# Side-chain substitutions in a minibinder against a GntR-type helix-turn-helix protein

The surface covered by the binder was a largely helical face of an HTH gntR-type domain-containing protein from the Terrabacteria group, together with the adjoining strands and loops. It presented a mixture of nonpolar, polar and charged side chains to the second and third helices of an 80-residue minibinder. Every judgment of binding here, like every structure, came from computation rather than measurement.

Target sequence: MFDDRSPIYQQIADQIKAEILRGTLHADEQVMSTNQYAAFYRINPATAAKGFALLIEEGVLYKKRGIGMFVSQDARQRLRERRQELFYVEVVDAMVAEARMIGIPLGEIIDRLRRAEGEQPR

Starting binder sequence: GPITFEEFLEGFEEVVPDEDLAEELAEIIDGFYEETGSPEAFEELFDQIIEEFSDLFTEEEKAELKKLQKKFLEEIKAQQ

This is the structural model for those sequences.
């Protein structure tokens, strides 16, 4: 099910990226065709086409002419690296900004992170 | 007879520089055309493609796509 917070074609692309990151779609695995995807989810074929076009342009999927679209061999690794880079901006920096706004000393946050680091399973 | 995938592909390749995109659009149009054959539904899908991809196309490319749409529509209507 799609929401209205972002363009539907972006949500389609993000859903497939999430499946790759979770490991439910594997390297060189064939994905649904654009028409199959649009019919299955009952969405506009043009919108589905743009979602898949973004994935091909980003190198997440590749096309075998006359056969279909497939997950690129390095897709999961590249997506993981990109997700890690965004983690600092979207999660860590956002946490720091909120901590400053509500008066939490960053030293306390650092102490909690160091405690978590020391509690590794043996 | 009916418009073939190759005819759709040739049309898109003349307008859309990205070969993979041109093929994807041809596949979508061909699959939809085989399923319905309605001139109204075909026109609506083509309009939706132009609108959805408007940020990727130049004004010249959009004008050429409108000409391509009209050409295919005339062929479809002539077969009915």
């Amino acid at each position: 099910m799609f929401d209205d917070r972002s363009p539907i074609y972006q949500q389609i692309a993000d859903q497939i990226k999430a499946e790759i990151l979770r490991g439910t779609l594997h390297a060189d695995e064939q994905v649904m065709s654009t028409n199959q995807y649009a019919a299955f989810y009952r969405i506009n074929p043009a919108t589905a086409a743009k979602g898949f076009a973004l994935l091909i342009e980003e190198g997440v999927l590749y096309k075998k002419r006359g056969i279909g679209m497939f997950v690129s061999q390095d897709a999961r690794q590249r997506l993981r690296e990109r997700r890690q880079e965004l983690f600092y901006v979207e999660v860590v920096d956002a946490m720091v900004a909120e901590a400053r706004m509500i008066g939490i000393p960053l030293g306390e946050i650092i102490d909690r992170l160091r405690r978590a680091e020391g509690e590794q399973p043996r | 007879g009916p418009i073939t995938f190759e005819e759709f592909l040739e049309g898109f390749e003349e307008v859309v520089p990205d070969e993979d995109l041109a093929e994807e659009l041809a596949e979508i149009i061909d699959g939809f055309y085989e399923e319905t054959g309605s001139p109204e539904a075909f026109e609506e899908l083509f309009d939706q493609i132009i609108e959805e991809f408007s940020d990727l196309f130049t004004e010249e490319e959009k004008a050429e796509l409108k000409k391509l749409q009209k050409k295919f529509l005339e062929e479809i209507k002539a077969q009915q």

Each design was made from the working design, meaning the best one up to that point, and was compared with it.

## 1. I to R at position 28

Binder I28, on helix 2, lay against target T34 and A49. With arginine in its place, the design was far less likely to bind, by the model, and was set aside. No reliable arrangement of the complex emerged, suggesting that a long, charged side chain could not be accommodated there.

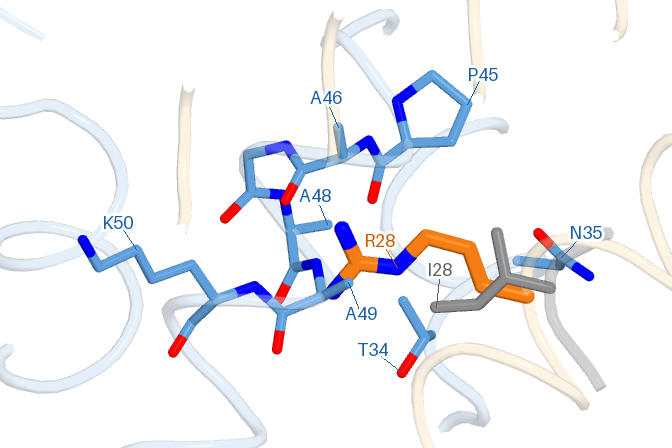
I to R at position 28, overlaid on the earlier design's pose, with the old side chain gray, the new one orange and target residues, including T34 and A49, blue. In every panel, a dashed line is a polar contact in that particular model; the text goes by what most predictions agree on, which may be fewer bonds.

## 2. I to V at position 28

The same isoleucine, beside target T34 and A49, was shortened to valine. Predicted affinity was much higher, and this became the working design. V28 kept the contact with target T34, lost A49 and made a backbone hydrogen bond with N35, while binder L45 gained target A46. Removing one carbon probably let the binder settle more comfortably against the target.

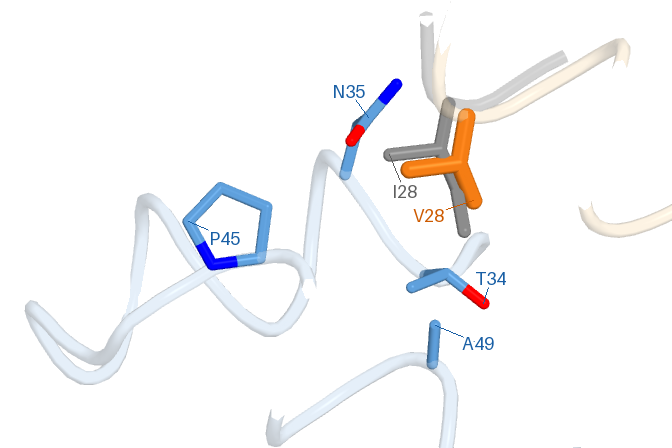
I to V at position 28, with target T34, N35, P45 and A49.

## 3. E to Q at position 13

Glutamine replaced binder E13, a helix 1 residue that only grazed target R65. The design scored about level with the working design and was not kept. Q13 had no persistent contact with the target, and binder D20 came to touch target K63. The charge at this peripheral position appeared to matter little.

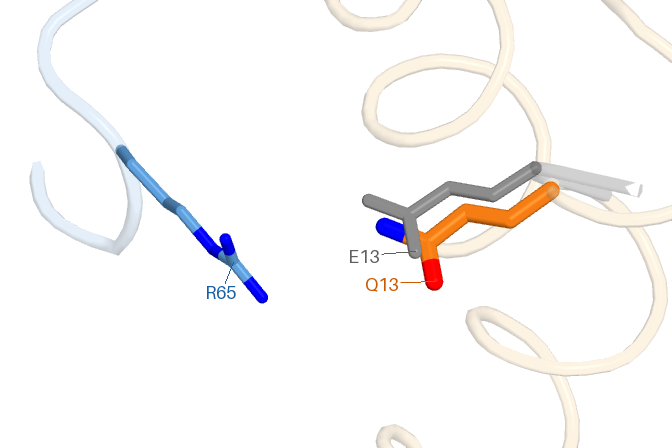
E to Q at position 13, with target R65.

## 4. E to A at position 24

Binder E24, on helix 2, formed a hydrogen bond with target T34 and a salt bridge with target K63. Its replacement by alanine was computed to be unfavorable, so glutamate stayed. A24 still touched target K63 but made neither polar interaction, and its methyl group presumably offered too little packing in exchange.

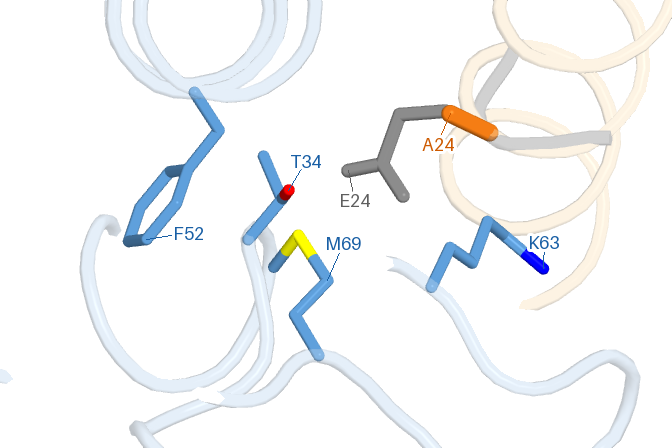
E to A at position 24, with target T34, F52, K63 and M69.

## 5. Q to W at position 48

On helix 3, binder Q48, a hydrogen-bonding partner of target N44, was changed to tryptophan. The result scored far below the working design and was discarded. The binder could no longer be placed with confidence, perhaps because the large indole both removed the amide's hydrogen bond and crowded the target loop.

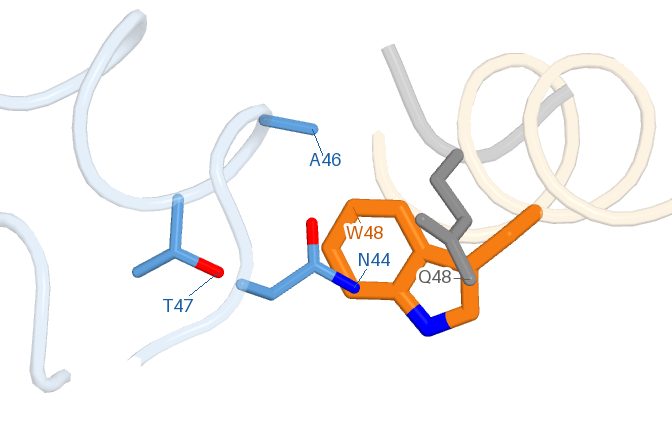
Q to W at position 48, with target N44, A46 and T47.

## 6. E to D at position 27 and L to K at position 56

Binder E27, on helix 2 and salt-bridged to target K63, became aspartate, while binder L56, on helix 3 against target K50, became lysine. This design outperformed the working design in silico, and both substitutions were carried forward. D27 preserved the bridge, and K56 formed another with target E57. Binder E24 gained packing against target I56 and M69, whereas binder E52 lost its packing against target T47. The added charge pair was a plausible contributor, but neither substitution was tested alone.

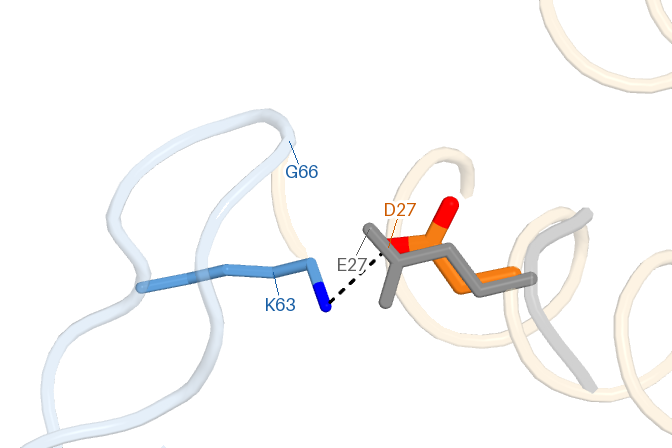
E to D at position 27, with target K63 and G66.

## 7. F to Y at position 32

Binder F32, on helix 2, rested on target P45 and was exchanged for tyrosine. Predicted affinity was essentially unchanged, and phenylalanine was retained. Y32 met the same proline, which suggested that the ring supplied the contact and the hydroxyl added little.

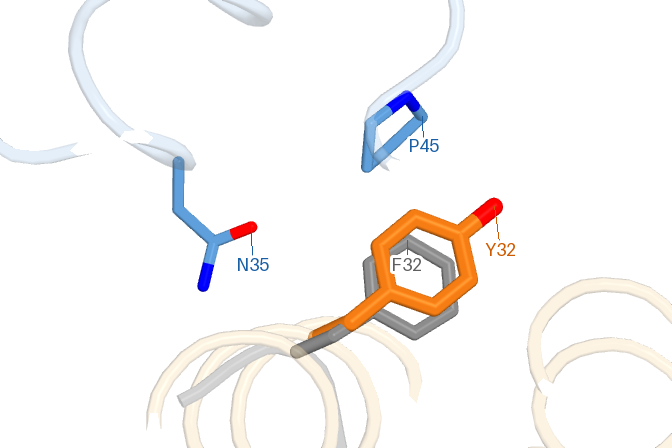
F to Y at position 32, with target N35 and P45.

## 8. V to Y at position 28

Tyrosine took the place of binder V28, which touched target T34 and shared a backbone hydrogen bond with target N35. The substitution was computed to be strongly unfavorable, and valine remained. No convincing complex was obtained. Taken with arginine and isoleucine, this result pointed to a tight space suited to a compact side chain.

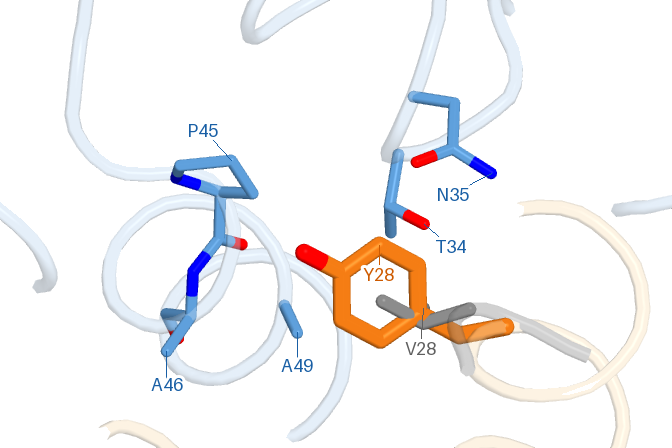
V to Y at position 28, with target T34, N35, P45, A46 and A49.

## 9. L to F at position 45

Binder L45, on helix 3, covered target P45 and A46 before being enlarged to phenylalanine. The design scored below the working design and was dropped. F45 reached the same two residues and binder V28 gained target A49, but binder F32 lost target P45. The larger ring may have displaced its neighbor from the proline they had shared.

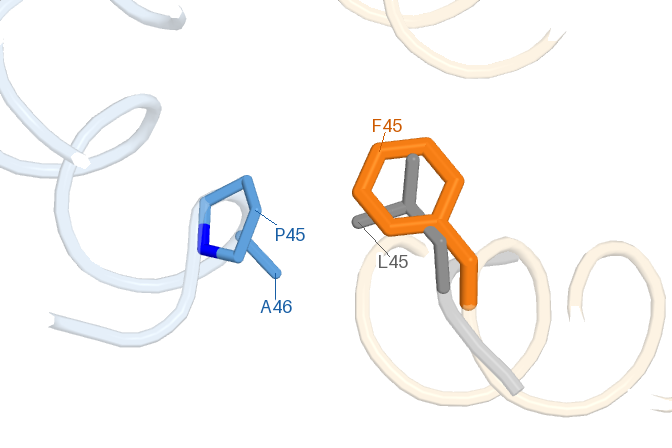
L to F at position 45, with target P45 and A46.

## 10. E to K at position 23 and F to I at position 53

Lysine replaced binder E23 on helix 2, which lay along target K63 and R65 and formed a salt bridge with the latter. Isoleucine replaced binder F53 on helix 3, which contacted target A49, K50 and A53. By the model, binding was far less likely, and neither substitution was kept. The binder had no dependable placement. Repulsion from the basic target residues, loss of the ring's broad packing, or both could have been responsible.

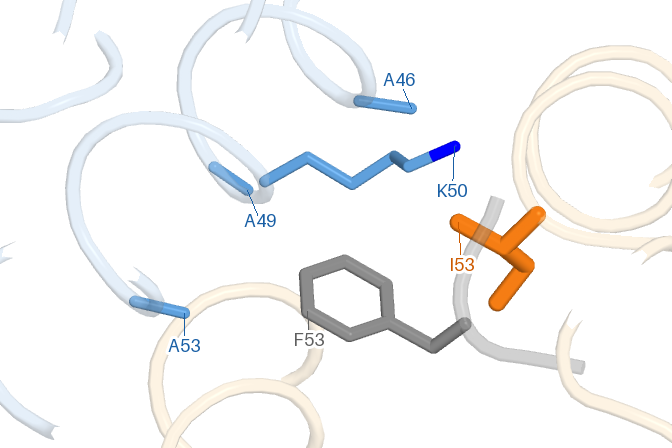
F to I at position 53, with target A46, A49, K50 and A53.

## 11. E to L at position 24

Binder E24 now touched target I56, K63 and M69, with a hydrogen bond to T34 and a salt bridge to K63. Substituting leucine gave a higher predicted affinity and a new working design. L24 nestled against target F52, A53 and M69. Binder E23 also gained a hydrogen bond to the backbone of target G66, and binder E52 a salt bridge with target K50. Covering the hydrophobic patch apparently outweighed the polar interactions given up.

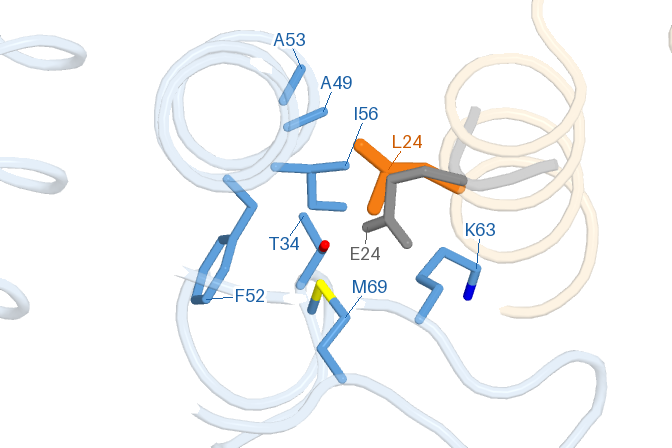
E to L at position 24, with target residues including T34, F52, A53, K63 and M69.

## 12. E to D at position 52

Binder E52, on helix 3, was shortened to aspartate. It had touched target A46 and K50, with a hydrogen bond to T47 and both a salt bridge and a backbone hydrogen bond to K50. The model found the design about as likely to bind as before, and glutamate stayed. D52 kept only the backbone bond, and binder I49 lost target A46. New contacts, from binder D27 to target N35 and from binder Q48 to target A46, may have compensated, but the contacts did not clearly explain the tie.

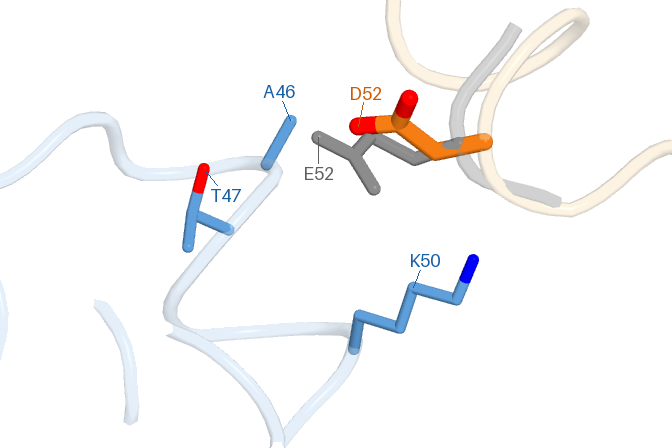
E to D at position 52, with target A46, T47 and K50.

## 13. L to R at position 24

Binder L24, seated against target F52, A53 and M69, was changed to arginine. This design underperformed by a wide margin in silico and was not adopted. The prediction gave no trustworthy binding mode. A positive charge was probably ill suited to a nonpolar patch bordered by target K63.

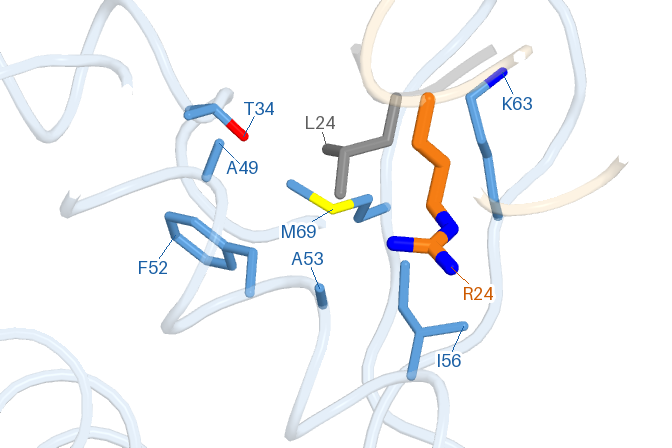
L to R at position 24, with target residues including F52, A53, K63 and M69.

## 14. L to I at position 24 and Q to R at position 48

Isoleucine replaced binder L24 at target F52, A53 and M69, and arginine replaced binder Q48, which was hydrogen-bonded to target N44. Predicted affinity was much lower, and the working design stood. I24 contacted target A49, A53 and K63, leaving F52 and M69. R48 lay against target N44 and A46 and hydrogen-bonded to T47. Among other shifts, binder E52 lost its packing and salt bridge with target K50. Isoleucine's branching near the backbone or arginine's length may have disturbed the fit, but their effects could not be separated.

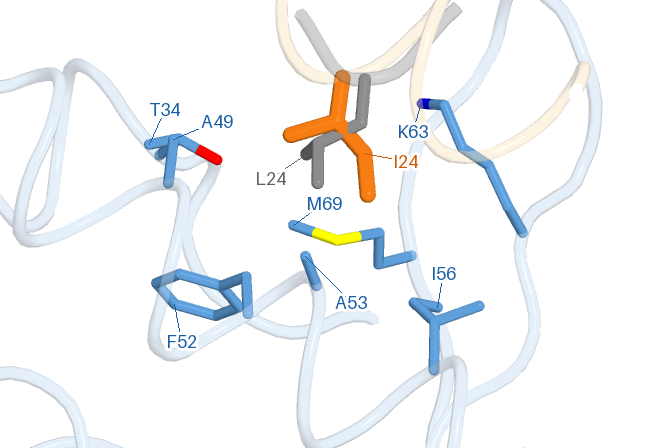
L to I at position 24, with target residues including A49, F52, A53, K63 and M69.

## 15. L to A at position 45

Binder L45, in contact with target P45 and A46, was trimmed to alanine. The design scored well below the working design, a large drop, and leucine was kept. A45 made no lasting contact. Despite some new contacts elsewhere, binder I49 lost target A46, binder V28 its backbone bond with target N35, and binder E52 its bridge to target K50. Since phenylalanine had also scored lower, the site seemed to call for a nonpolar side chain of intermediate size.

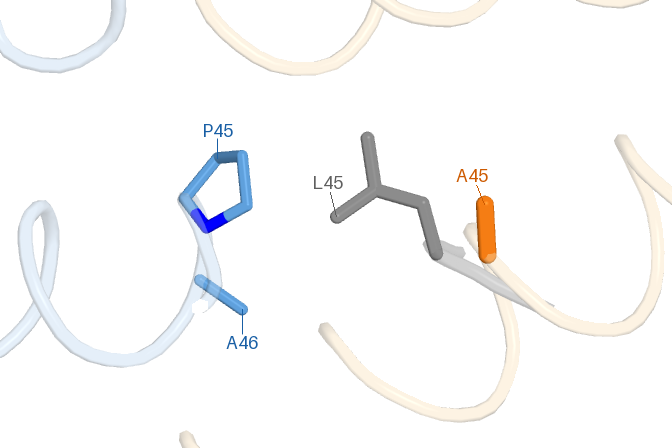
L to A at position 45, with target P45 and A46.

## 16. I to T at position 49

Threonine was substituted for binder I49, which sat on helix 3 against target A46. The change was computed to be highly unfavorable and was not retained. T49 still touched target A46, and helix 2 gained contacts, but binder L45 lost target P45 and binder E52 lost its hydrogen bond to target T47 and its bridge to K50. A smaller, more polar residue may have altered how helix 3 was seated.

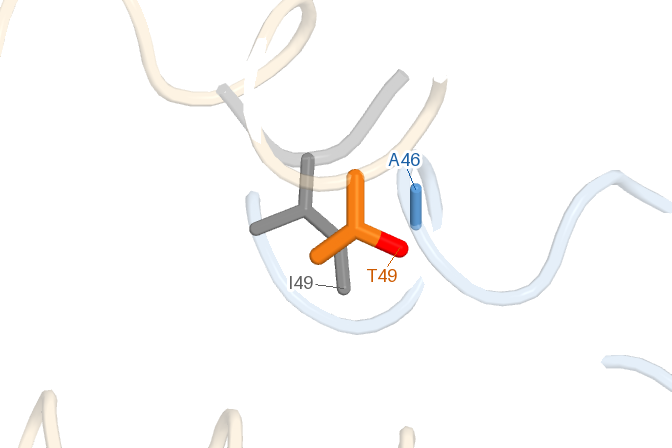
I to T at position 49, with target A46.

## 17. L to V at position 25 and I to V at position 49

Binder L25, on helix 2, only brushed target A49, while binder I49 rested on target A46. With both changed to valine, the design underperformed in silico and was set aside. V25 had no stable target contact, and V49 scarcely reached target A46. Binder E52 shifted its packing from target K50 to T47, and binder D55 took over its salt bridge. The shorter side chains may have loosened packing at the interface or within the binder, though the share of each was unknown.

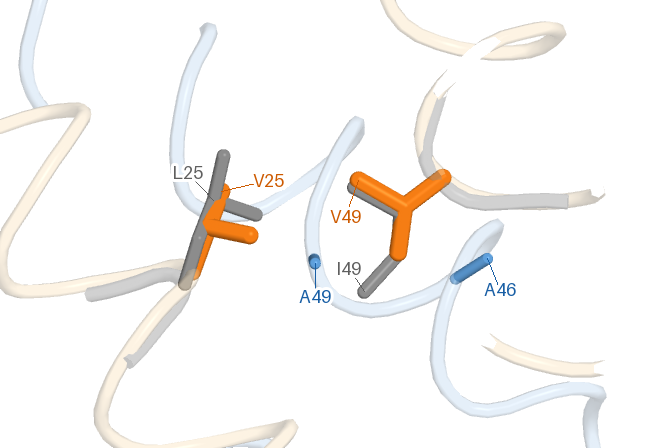
L to V at position 25 and I to V at position 49, with target A46 and A49.

## The best design and the preferences of the target

The best overall was design 11, which carried E to L at position 24, E to D at position 27, I to V at position 28 and L to K at position 56. It scored far above the starting binder, and its interface was predicted with confidence.

Best binder sequence: GPITFEEFLEGFEEVVPDEDLAELLADVIDGFYEETGSPEAFEELFDQIIEEFSDKFTEEEKAELKKLQKKFLEEIKAQQ

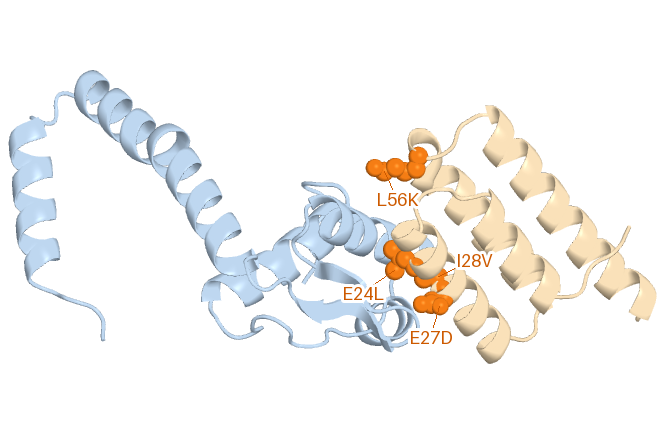
The whole complex, with the target pale blue, the binder pale orange and side chains that differ from the start as orange spheres.

The predictions favored a closely fitted nonpolar center. On binder helix 2, this meant leucine at position 24 against target F52, A53 and M69, a compact valine at 28 beside target T34, and either phenylalanine or tyrosine at 32 over target P45. On helix 3, it meant leucine at 45 and isoleucine at 49, together covering target P45 and A46. Binder F53 spanned target A49, K50 and A53, although its contribution was never isolated.

Around this center, the favored design had complementary polar groups: acids at binder positions 23 and 27 facing the basic patch of target K63 and R65, lysine at 56 facing target E57, and glutamine at 48 bonded to target N44. The evidence for those charges came only from paired substitutions. Position 52 accepted either acid, and position 13 did not appear to need a charge.

The predictions argued against arginine at 24 or 28, against bulky rings at 28, 45 or 48, and against alanine at 24 or 45 and threonine at 49. By the model, this target preferred side chains that filled its nonpolar patches without crowding them, with matching charges at the rim.